Researcher: What is the target, and which part of it is the binder meant to hold?

Modeller: It's 3-dehydroquinate dehydratase from Actinomycetes, or possibly one domain of it. This enzyme catalyses a step of the shikimate pathway, which leads to the aromatic amino acids. The site combines several helical stretches, a short strand and some loops. Ser6, Glu7, Leu10, Trp13, Ile14 and Leu31 lie in helices, as do Ile82, Tyr85, Leu86, Leu89, Arg90 and Ala93. The strand runs from Val24 to Asn27, with Glu22 and Pro23 in the loop before it and Val96 and Gly97 in a loop near the chain's end. Much of this surface is nonpolar, with charged and polar residues around it.

Researcher: Here are the two chains, the second being a 69-residue minibinder that serves as the first baseline.
Target: MRQSDSEAQLLDWIHQAADAAEPVILNAGGLTHTSVALRDACAELSAPLIEVHISNVHAREEFRRHSYLSPIATGVIVGLGIQGYLLALRYLAEHVGT
Starting binder: SRYRLIIFIPMIVGGKPIEVVLLYVGDKDDSRSIDEIRDEILETLEKAFSKDEEPGIIIRLEVEEIDDN

The predicted pose of the binder on its target:
């Protein structure tokens, strides 16, 4: 129940970003590996999407290596901790609107 | 997951307003609270985009937390 409610709210935020043509930095946690609905919502984004994971998913369980988001993301940042968000934001600051 | 965070990052880059949406669902294996994650993200971003480091970029962080309450 809570997982479904949480995903619905996340999808709503992504739809709002798509409507506003806003770039998105997304750490979807476990939904990255499990949610086709999230992938479909993200596919509606017209501005860049940066997928971020704090940990290096390639050094973890095999299922964490598959991302529904990576085929549609502008880029993917993994394993750099909170600094991954900074790198994503710097990229967007330099490339959005050009 | 109970950890859901949305941060709206309005910026001015080269005189152009843009808004970036940061969405964080969180990892159950992370021992940090949502408040600690929020504070660490905000502190990291504010340090990096200070006026001295990026003079053409102005950010104002607005945070909205998604709560199960």
């Amino acid at each position: 129940m809570r997982q479904s409610d949480s995903e619905a709210q996340l999808l709503d935020w992504i739809h709002q970003a798509a409507d506003a043509a806003e770039p998105v930095i997304l750490n979807a946690g476990g939904l990255t590996h499990t949610s086709v609905a999230l992938r479909d919502a993200c596919a509606e984004l017209s501005a860049p999407l940066i997928e971020v994971h704090i940990s290096n998913v390639h050094a973890r369980e095999e299922f964490r290596r598959h991302s529904y988001l990576s085929p549609i993301a502008t880029g993917v940042i993994v394993g750099l901790g909170i600094q991954g968000y900074l790198l994503a934001l710097r990229y967007l600051a330099e490339h959005v609107g050009t | 997951s109970r950890y859901r965070l949305i941060i709206f990052i309005p910026m001015i880059v080269g005189g152009k307003p843009i808004e970036v949406v940061l969405l964080y669902v969180g990892d159950k294996d992370d021992s940090r609270s949502i408040d600690e994650i929020r504070d660490e993200i905000l502190e990291t971003l504010e340090k990096a985009f200070s006026k001295d480091e990026e003079p053409g970029i102005i950010i104002r962080l607005e945070v909205e937390e998604i709560d199960d309450n």
How far can the answers be trusted?

Modeller: As predictions only. The poses are computed, and each change in binding reflects how favorably a structure prediction model scores that variant's interface; nothing here is measured.

Researcher: The first trial is valine 21 to isoleucine, in the binder's second strand. The baseline has no reliable predicted pose, so I can't say what Val21 touches. What's this edit likely to do to binding?

Modeller: Likely nothing, by the prediction, so the baseline stays. Ile21 has no dependable pose either, which leaves no contacts to explain the result.

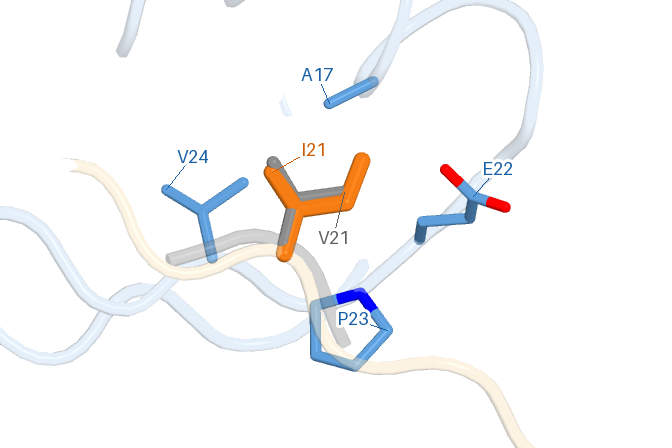
Valine 21 to isoleucine, with the old side chain in gray, the new one in orange and the target's Ala17, Glu22, Pro23 and Val24 in blue. The close-ups each come from a single predicted structure, whose polar contacts are dashed; the text follows the consensus of the predictions, so the two can differ.

Researcher: Next is arginine 4 to tyrosine, in the binder's first strand. Arg4 has no trustworthy contacts to report either. Could this edit cost the binder some of its grip on the target?

Modeller: No, the predicted grip tightens, and this variant becomes the baseline. Tyr4 now rests against the target's Ser6, Glu7 and Leu10. An aromatic ring probably suits the nonpolar Leu10 better than a charged arginine does.

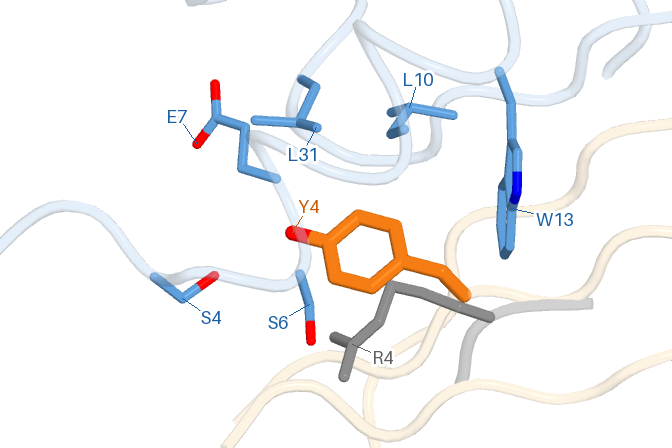
Arginine 4 to tyrosine, beside the target's Ser6, Glu7, Leu10 and Trp13.

Researcher: This trial has two edits: phenylalanine 8 to aspartate in strand 1 and leucine 23 to valine in strand 2. Phe8 has no lasting contact with the target. Leu23 sits against the target's Leu10, Trp13, Ile14 and Leu26, while its backbone pairs with Ile25 and Asn27. If these edits were the only difference from the baseline, would binding remain the same?

Modeller: No, it's predicted to decrease, and the baseline stays. Asp8 forms a salt bridge with the target's Arg2. Val23 keeps the backbone pairing and its contact with Leu10 and Leu26, but loses Trp13 and Ile14. The smaller valine may fill that pocket less well, though the trial can't separate the two edits.

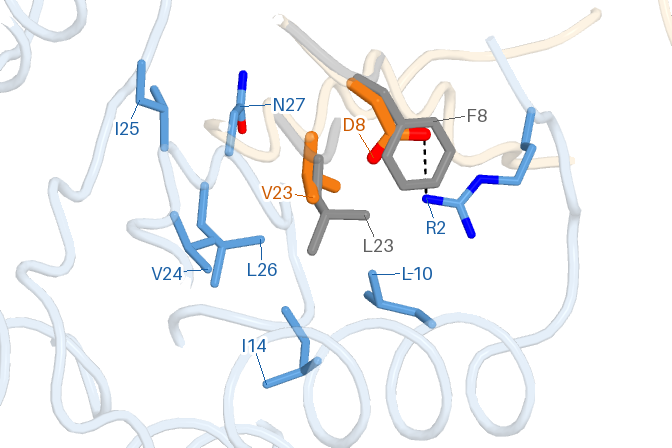
Phenylalanine 8 to aspartate and leucine 23 to valine, with the target's Arg2, Leu10, Ile14 and Leu26 among the residues drawn.

Researcher: Another pair, both in strand 2: glutamate 19 to histidine and tyrosine 24 to histidine. Glu19 lies against the target's Glu22, a residue of the same charge. Tyr24 touches Asn27 and Tyr85. Assuming this variant were built, would it beat the baseline at binding the target?

Modeller: Most likely, yes, and by a large predicted margin, so it becomes the baseline. His19 still lies against Glu22, now without the clash of like charges. His24 gives up Asn27 but hydrogen-bonds to Tyr85 and stays packed on it. Elsewhere, Tyr4 gains a hydrogen bond to Ser6 and contact with Trp13. Relief of the repulsion at Glu22 is a plausible cause, but neither edit can claim the gain alone.

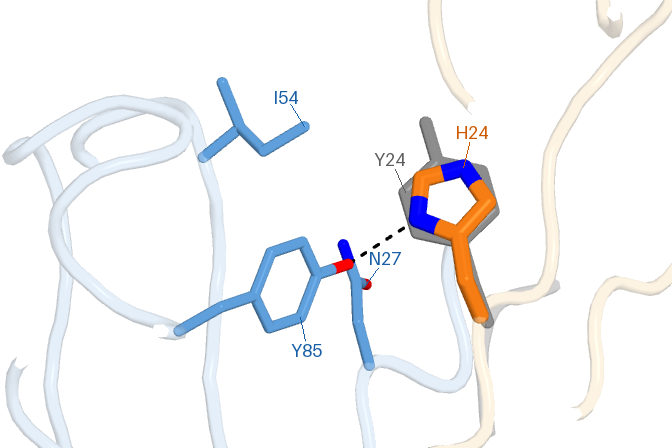
Tyrosine 24 to histidine, next to the target's Asn27, Ile54 and Tyr85.

Researcher: Now to the binder's helix, with leucine 45 to phenylalanine. Leu45 packs against the target's Leu86 and Leu89. What's the edit likely to do to binding?

Modeller: Likely nothing; the two are predicted to be about even, and the baseline stays. Phe45 keeps both leucines and reaches Tyr85 as well. Meanwhile Val20 loses Pro23 and His24 loses its packing on Tyr85, which may cancel what the larger ring adds.

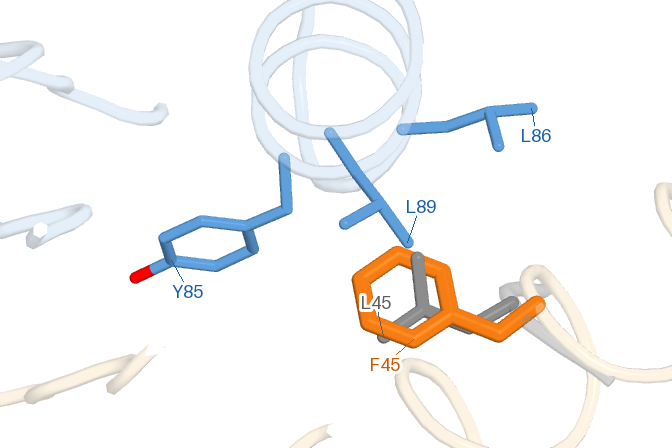
Leucine 45 to phenylalanine, against the target's Tyr85, Leu86 and Leu89.

Researcher: Back in strand 2, the edit is isoleucine 18 to glycine. Ile18 leans on the target's Val96. Could losing that side chain cost the binder some of its grip?

Modeller: No, the predicted grip stays about as before, and so does the baseline. Gly18 has only a faint contact with Glu22. Nearby, though, Val13 meets Pro23, Gly14 pairs backbone to backbone with Val96, and the backbone of His19 hydrogen-bonds to Glu22. Those gains may make up for the missing side chain.

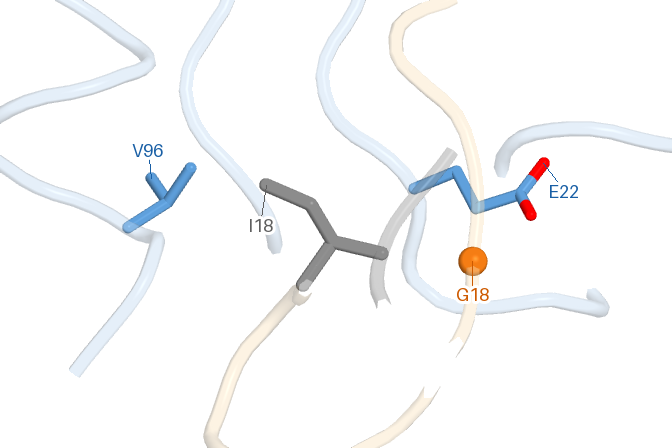
Isoleucine 18 to glycine, near the target's Glu22 and Val96.

Researcher: Two edits again: phenylalanine 49 to leucine in the helix and aspartate 68 to tyrosine in the loop near the binder's end. Phe49 covers the target's Leu86, Leu89 and Arg90. Asp68 hydrogen-bonds to Ser6 and packs on it. If these were the only differences from the baseline, would binding remain the same?

Modeller: No, it's predicted to decrease sharply, and the baseline stays. The whole pose shifts. Leu49 ends up against Ile54 and Ile82, and Tyr68 finds no stable partner. Loss of the aspartate's bond to Ser6 may contribute, but the edits can't be told apart here.

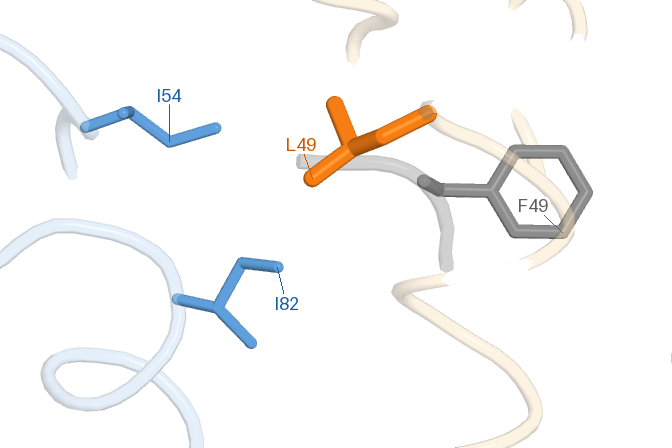
Phenylalanine 49 to leucine, with the old binder laid onto the new pose beside the target's Ile54 and Ile82.

Researcher: This trial joins tyrosine 4 to phenylalanine with methionine 11 to lysine, both in strand 1. Tyr4 hydrogen-bonds to the target's Ser6 and packs on Ser6, Leu10 and Trp13. Met11 lies on Leu89 and Ala93. Assuming the variant were built, would it beat the baseline?

Modeller: Probably not; it's predicted to fall short, and the baseline stays. Phe4 grazes Trp13 and little else, Lys11 only just reaches Ala93, and Asp68 loses its hydrogen bond to Ser6. The likely reasons are a missing hydroxyl at 4 and a charge set among nonpolar residues at 11, in unknown shares.

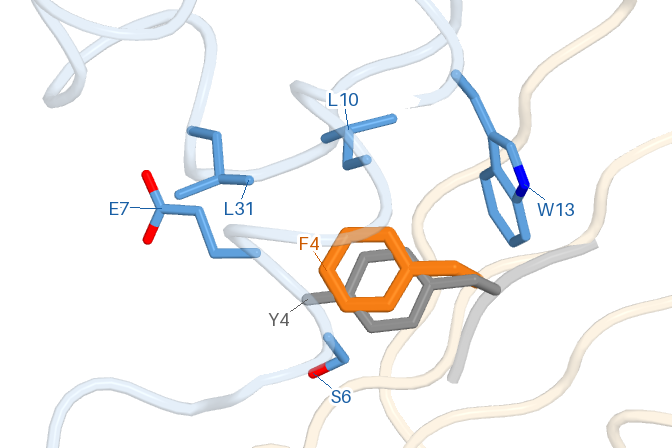
Tyrosine 4 to phenylalanine, by the target's Ser6, Leu10 and Trp13.

Researcher: Position 49 comes up again, now alone: phenylalanine 49 to asparagine. In the baseline, Phe49 still covers Leu86, Leu89 and Arg90. What's the edit likely to do to binding?

Modeller: Likely nothing; it's predicted to come out about level, and the baseline stays. Asn49 has no lasting contact. Tyr4 also loses its bond to Ser6 and its packing on Trp13, while the backbones of Asp67 and Asp68 gain hydrogen bonds to Ser6. Those new bonds may offset the losses.

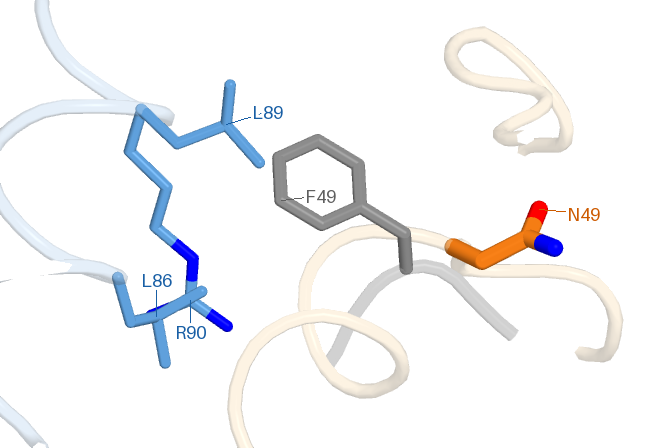
Phenylalanine 49 to asparagine, facing the target's Leu86, Leu89 and Arg90.

Researcher: In strand 2, the edit is leucine 22 to tyrosine. Leu22 nestles against the target's Ile25 and Tyr85. Could the change cost the binder some of its grip?

Modeller: Yes, the predicted grip loosens greatly, and the baseline stays. The model no longer finds a reliable pose, so Tyr22 has no contacts to describe. The tyrosine may simply be too large for the space leucine fills.

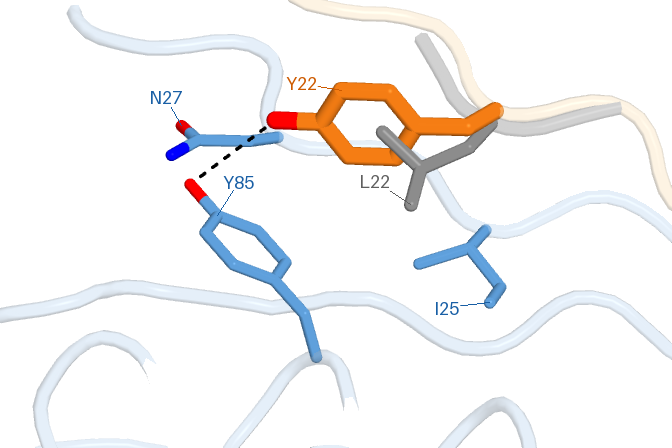
Leucine 22 to tyrosine, around the target's Ile25, Asn27 and Tyr85.

Researcher: The next edit revisits an earlier one: histidine 24 to valine. His24 hydrogen-bonds to the target's Tyr85 and packs on it. If this were the only difference from the baseline, would binding remain the same?

Modeller: No, it's predicted to increase, and this variant becomes the baseline. Val24 gives up the hydrogen bond but packs on both Asn27 and Tyr85. Val25 also reaches Leu31, and Glu54 forms a salt bridge with Arg90. Against that, Tyr4 loses its bond to Ser6 and its contact with Trp13. A compact nonpolar side chain seems to suit this spot better than a polar one.

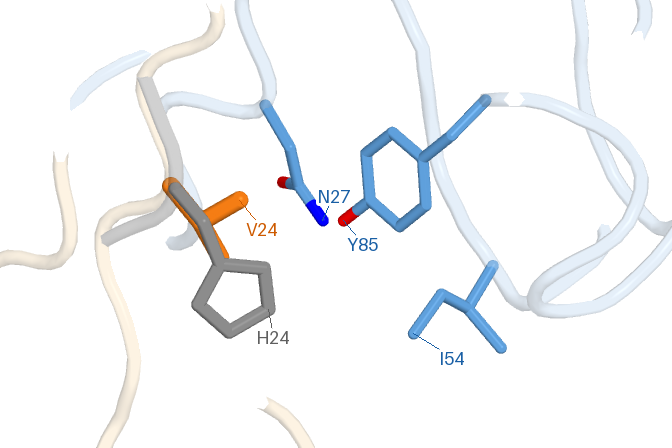
Histidine 24 to valine, close to the target's Asn27, Ile54 and Tyr85.

Researcher: Position 18 again, this time isoleucine 18 to tyrosine. Ile18 still rests on Val96. Assuming the variant were built, would it beat the baseline?

Modeller: Probably not; it's predicted to fall far short, and the baseline stays. Yet Tyr18 touches both Val96 and Gly97, Met11 gains Ala93 and Val20 gains Pro23. The contacts don't explain the drop, though the added bulk is a possible cause.

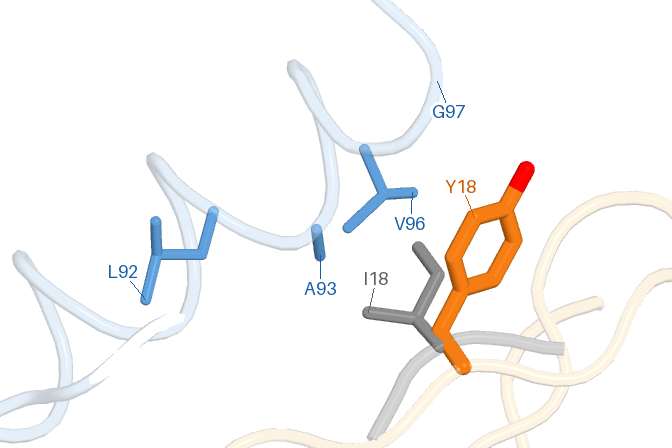
Isoleucine 18 to tyrosine, beside the target's Ala93, Val96 and Gly97.

Researcher: In strand 1, valine 13 to isoleucine is a small change. Val13 has only a marginal contact with the target's Ala93. What's the edit likely to do to binding?

Modeller: Likely diminish it, and by a lot, so the baseline stays. Ile13 packs more fully on Ala93, Met11 reaches that residue too, and the backbone of Ala48 hydrogen-bonds to Arg90. Nothing in these contacts accounts for the predicted loss.

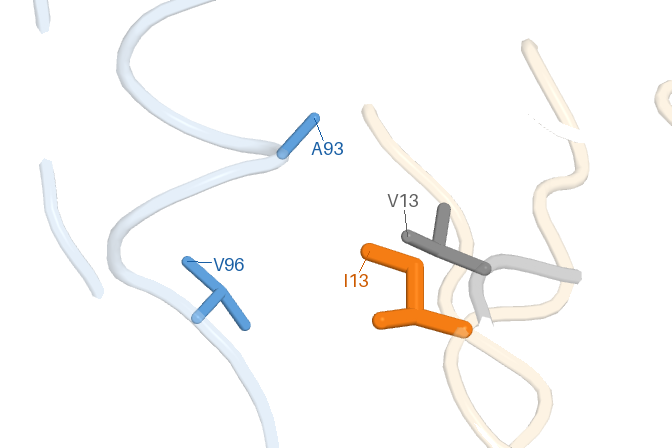
Valine 13 to isoleucine, near the target's Ala93 and Val96.

Researcher: The loop near the binder's end returns with aspartate 68 to histidine. Asp68 hydrogen-bonds to the target's Ser4 and Ser6 and packs on Ser6. Could the edit cost the binder some of its grip?

Modeller: Yes, the predicted grip loosens greatly, and the baseline stays. His68 has just a slight contact with Gln3, and both serine bonds are gone. Losing them is the likely reason.

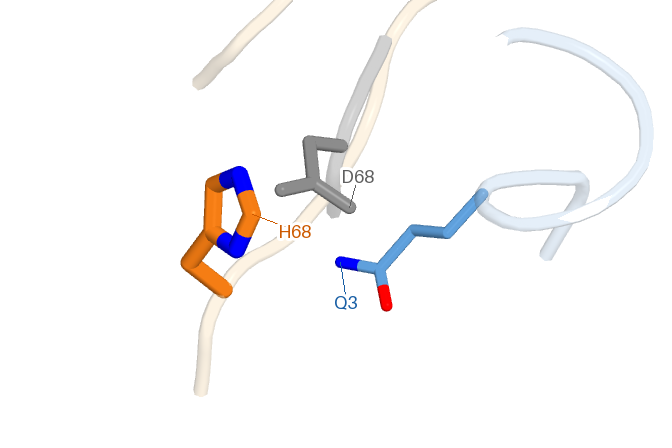
Aspartate 68 to histidine, with the old binder laid onto the new pose and the target's Gln3 drawn.

Researcher: Another edit at position 4: tyrosine 4 to glutamate. Tyr4 packs on the target's Ser6, Glu7 and Leu10. If this were the only difference from the baseline, would binding remain the same?

Modeller: No, it's predicted to decrease by a wide margin, and the baseline stays. Glu4 still meets Ser6 and Leu10 but not Glu7. The edit swaps an aromatic ring for a negative charge in the neighborhood of Glu7, which probably makes it a poor fit.

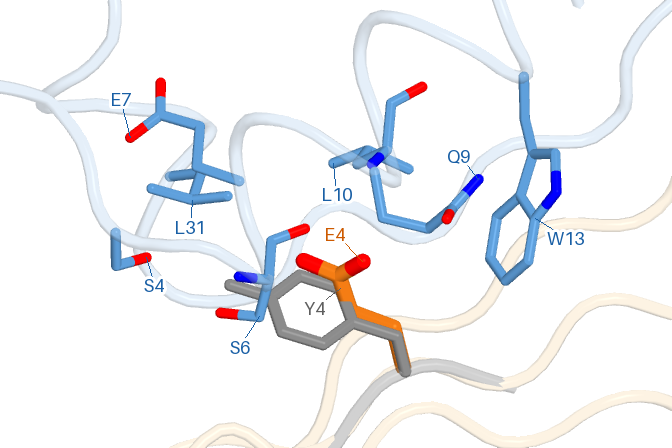
Tyrosine 4 to glutamate, among the target's Ser6, Glu7, Leu10 and Trp13.

Researcher: Valine 13 to proline is next, with Val13 still only skimming Ala93. Assuming the variant were built, would it beat the baseline?

Modeller: Probably not; it's predicted to fall far short, and the baseline stays. Pro13 packs on Gly97, and Met11 gains Ala93. In the helix, however, Thr44 loses Leu86 and Leu45 loses Leu89. Those losses may play a part, but they hardly seem enough to explain so large a drop.

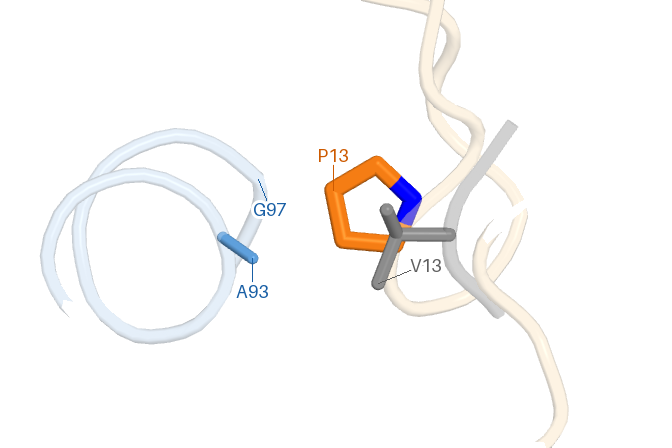
Valine 13 to proline, by the target's Ala93 and Gly97.

Researcher: This one pairs isoleucine 18 to methionine with leucine 22 to tryptophan, both in strand 2. Ile18 touches Val96, and Leu22 packs on Ile25 and Tyr85. What are the edits likely to do to binding?

Modeller: Likely diminish it severely, so the baseline stays. No reliable pose survives for either new residue. The bulk of tryptophan at 22 is a reasonable suspect, since tyrosine there also loses the pose, but methionine's share is unknown.

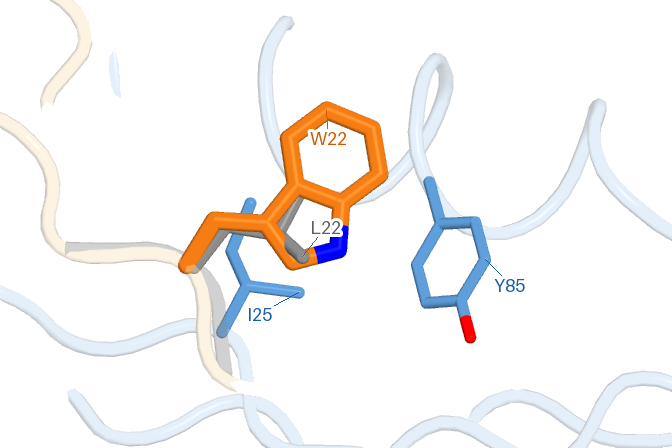
Leucine 22 to tryptophan, against the target's Ile25 and Tyr85.

Researcher: Now isoleucine 9 to leucine, in strand 1. Ile9 packs on the target's Leu89. Could so mild an edit cost the binder some of its grip?

Modeller: Yes, the predicted grip loosens greatly, and the baseline stays. Leu9 still packs on Leu89, Val13 gains Ala93, and Thr44 loses Leu86. The two side chains match in size and polarity, so the contacts offer little explanation.

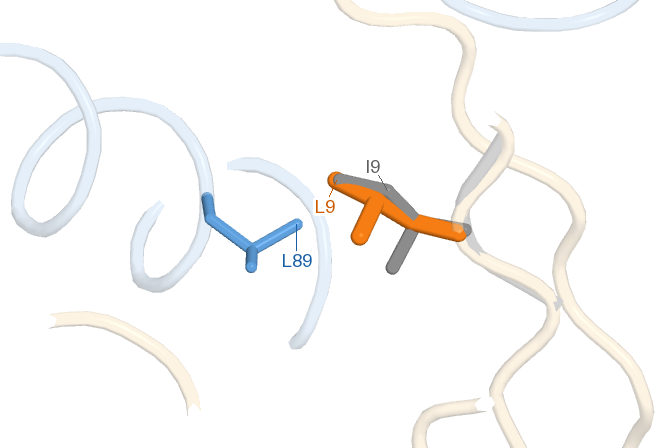
Isoleucine 9 to leucine, at the target's Leu89.

Researcher: That was the last edit. Which design comes out on top?

Modeller: The one with valine at 24. It carries tyrosine 4, histidine 19 and valine 24, and it's predicted to bind far better than the starting design, with a confident pose.
Final binder: SRYYLIIFIPMIVGGKPIHVVLLVVGDKDDSRSIDEIRDEILETLEKAFSKDEEPGIIIRLEVEEIDDN

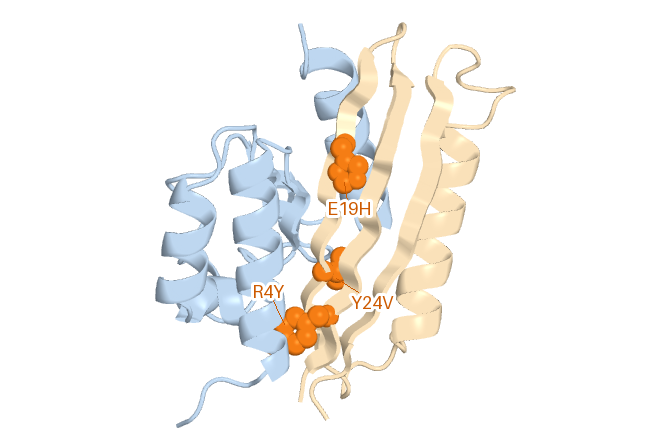
The whole final complex, with the target in pale blue, the binder in pale orange and the side chains that differ from the start as orange spheres.

Researcher: So what does this target want from a binder?

Modeller: The predictions favor a strand laid along the target's own strand, with the backbones of binder residues 21, 23 and 25 pairing with Pro23, Ile25 and Asn27. Around that pairing, they favor compact nonpolar side chains. Leucine suits 22, where tyrosine alone and tryptophan in a pair both lose the pose. Leucine also looks best at 23, though valine was tried only alongside another edit. Valine does better than histidine at 24. At 18, isoleucine and glycine come out level, while tyrosine does badly.

Tyrosine is the best choice seen at 4, by Ser6, Glu7 and Leu10. Glutamate fails there, and phenylalanine falls short in a pair. Aspartate is worth keeping at 68 for its bonds to Ser4 and Ser6. At 19, next to Glu22, it seems wise to avoid a negative charge, though that evidence also comes from a pair.

Keep isoleucine at 9 and valine at 13, where even mild edits are predicted to cost a lot for reasons the contacts don't show. Nonpolar methionine looks suitable at 11, over Leu89, though lysine was tested only in a pair. The helix packs on Leu86 and Leu89 but seems more forgiving: phenylalanine at 45 and asparagine at 49 both come out about even.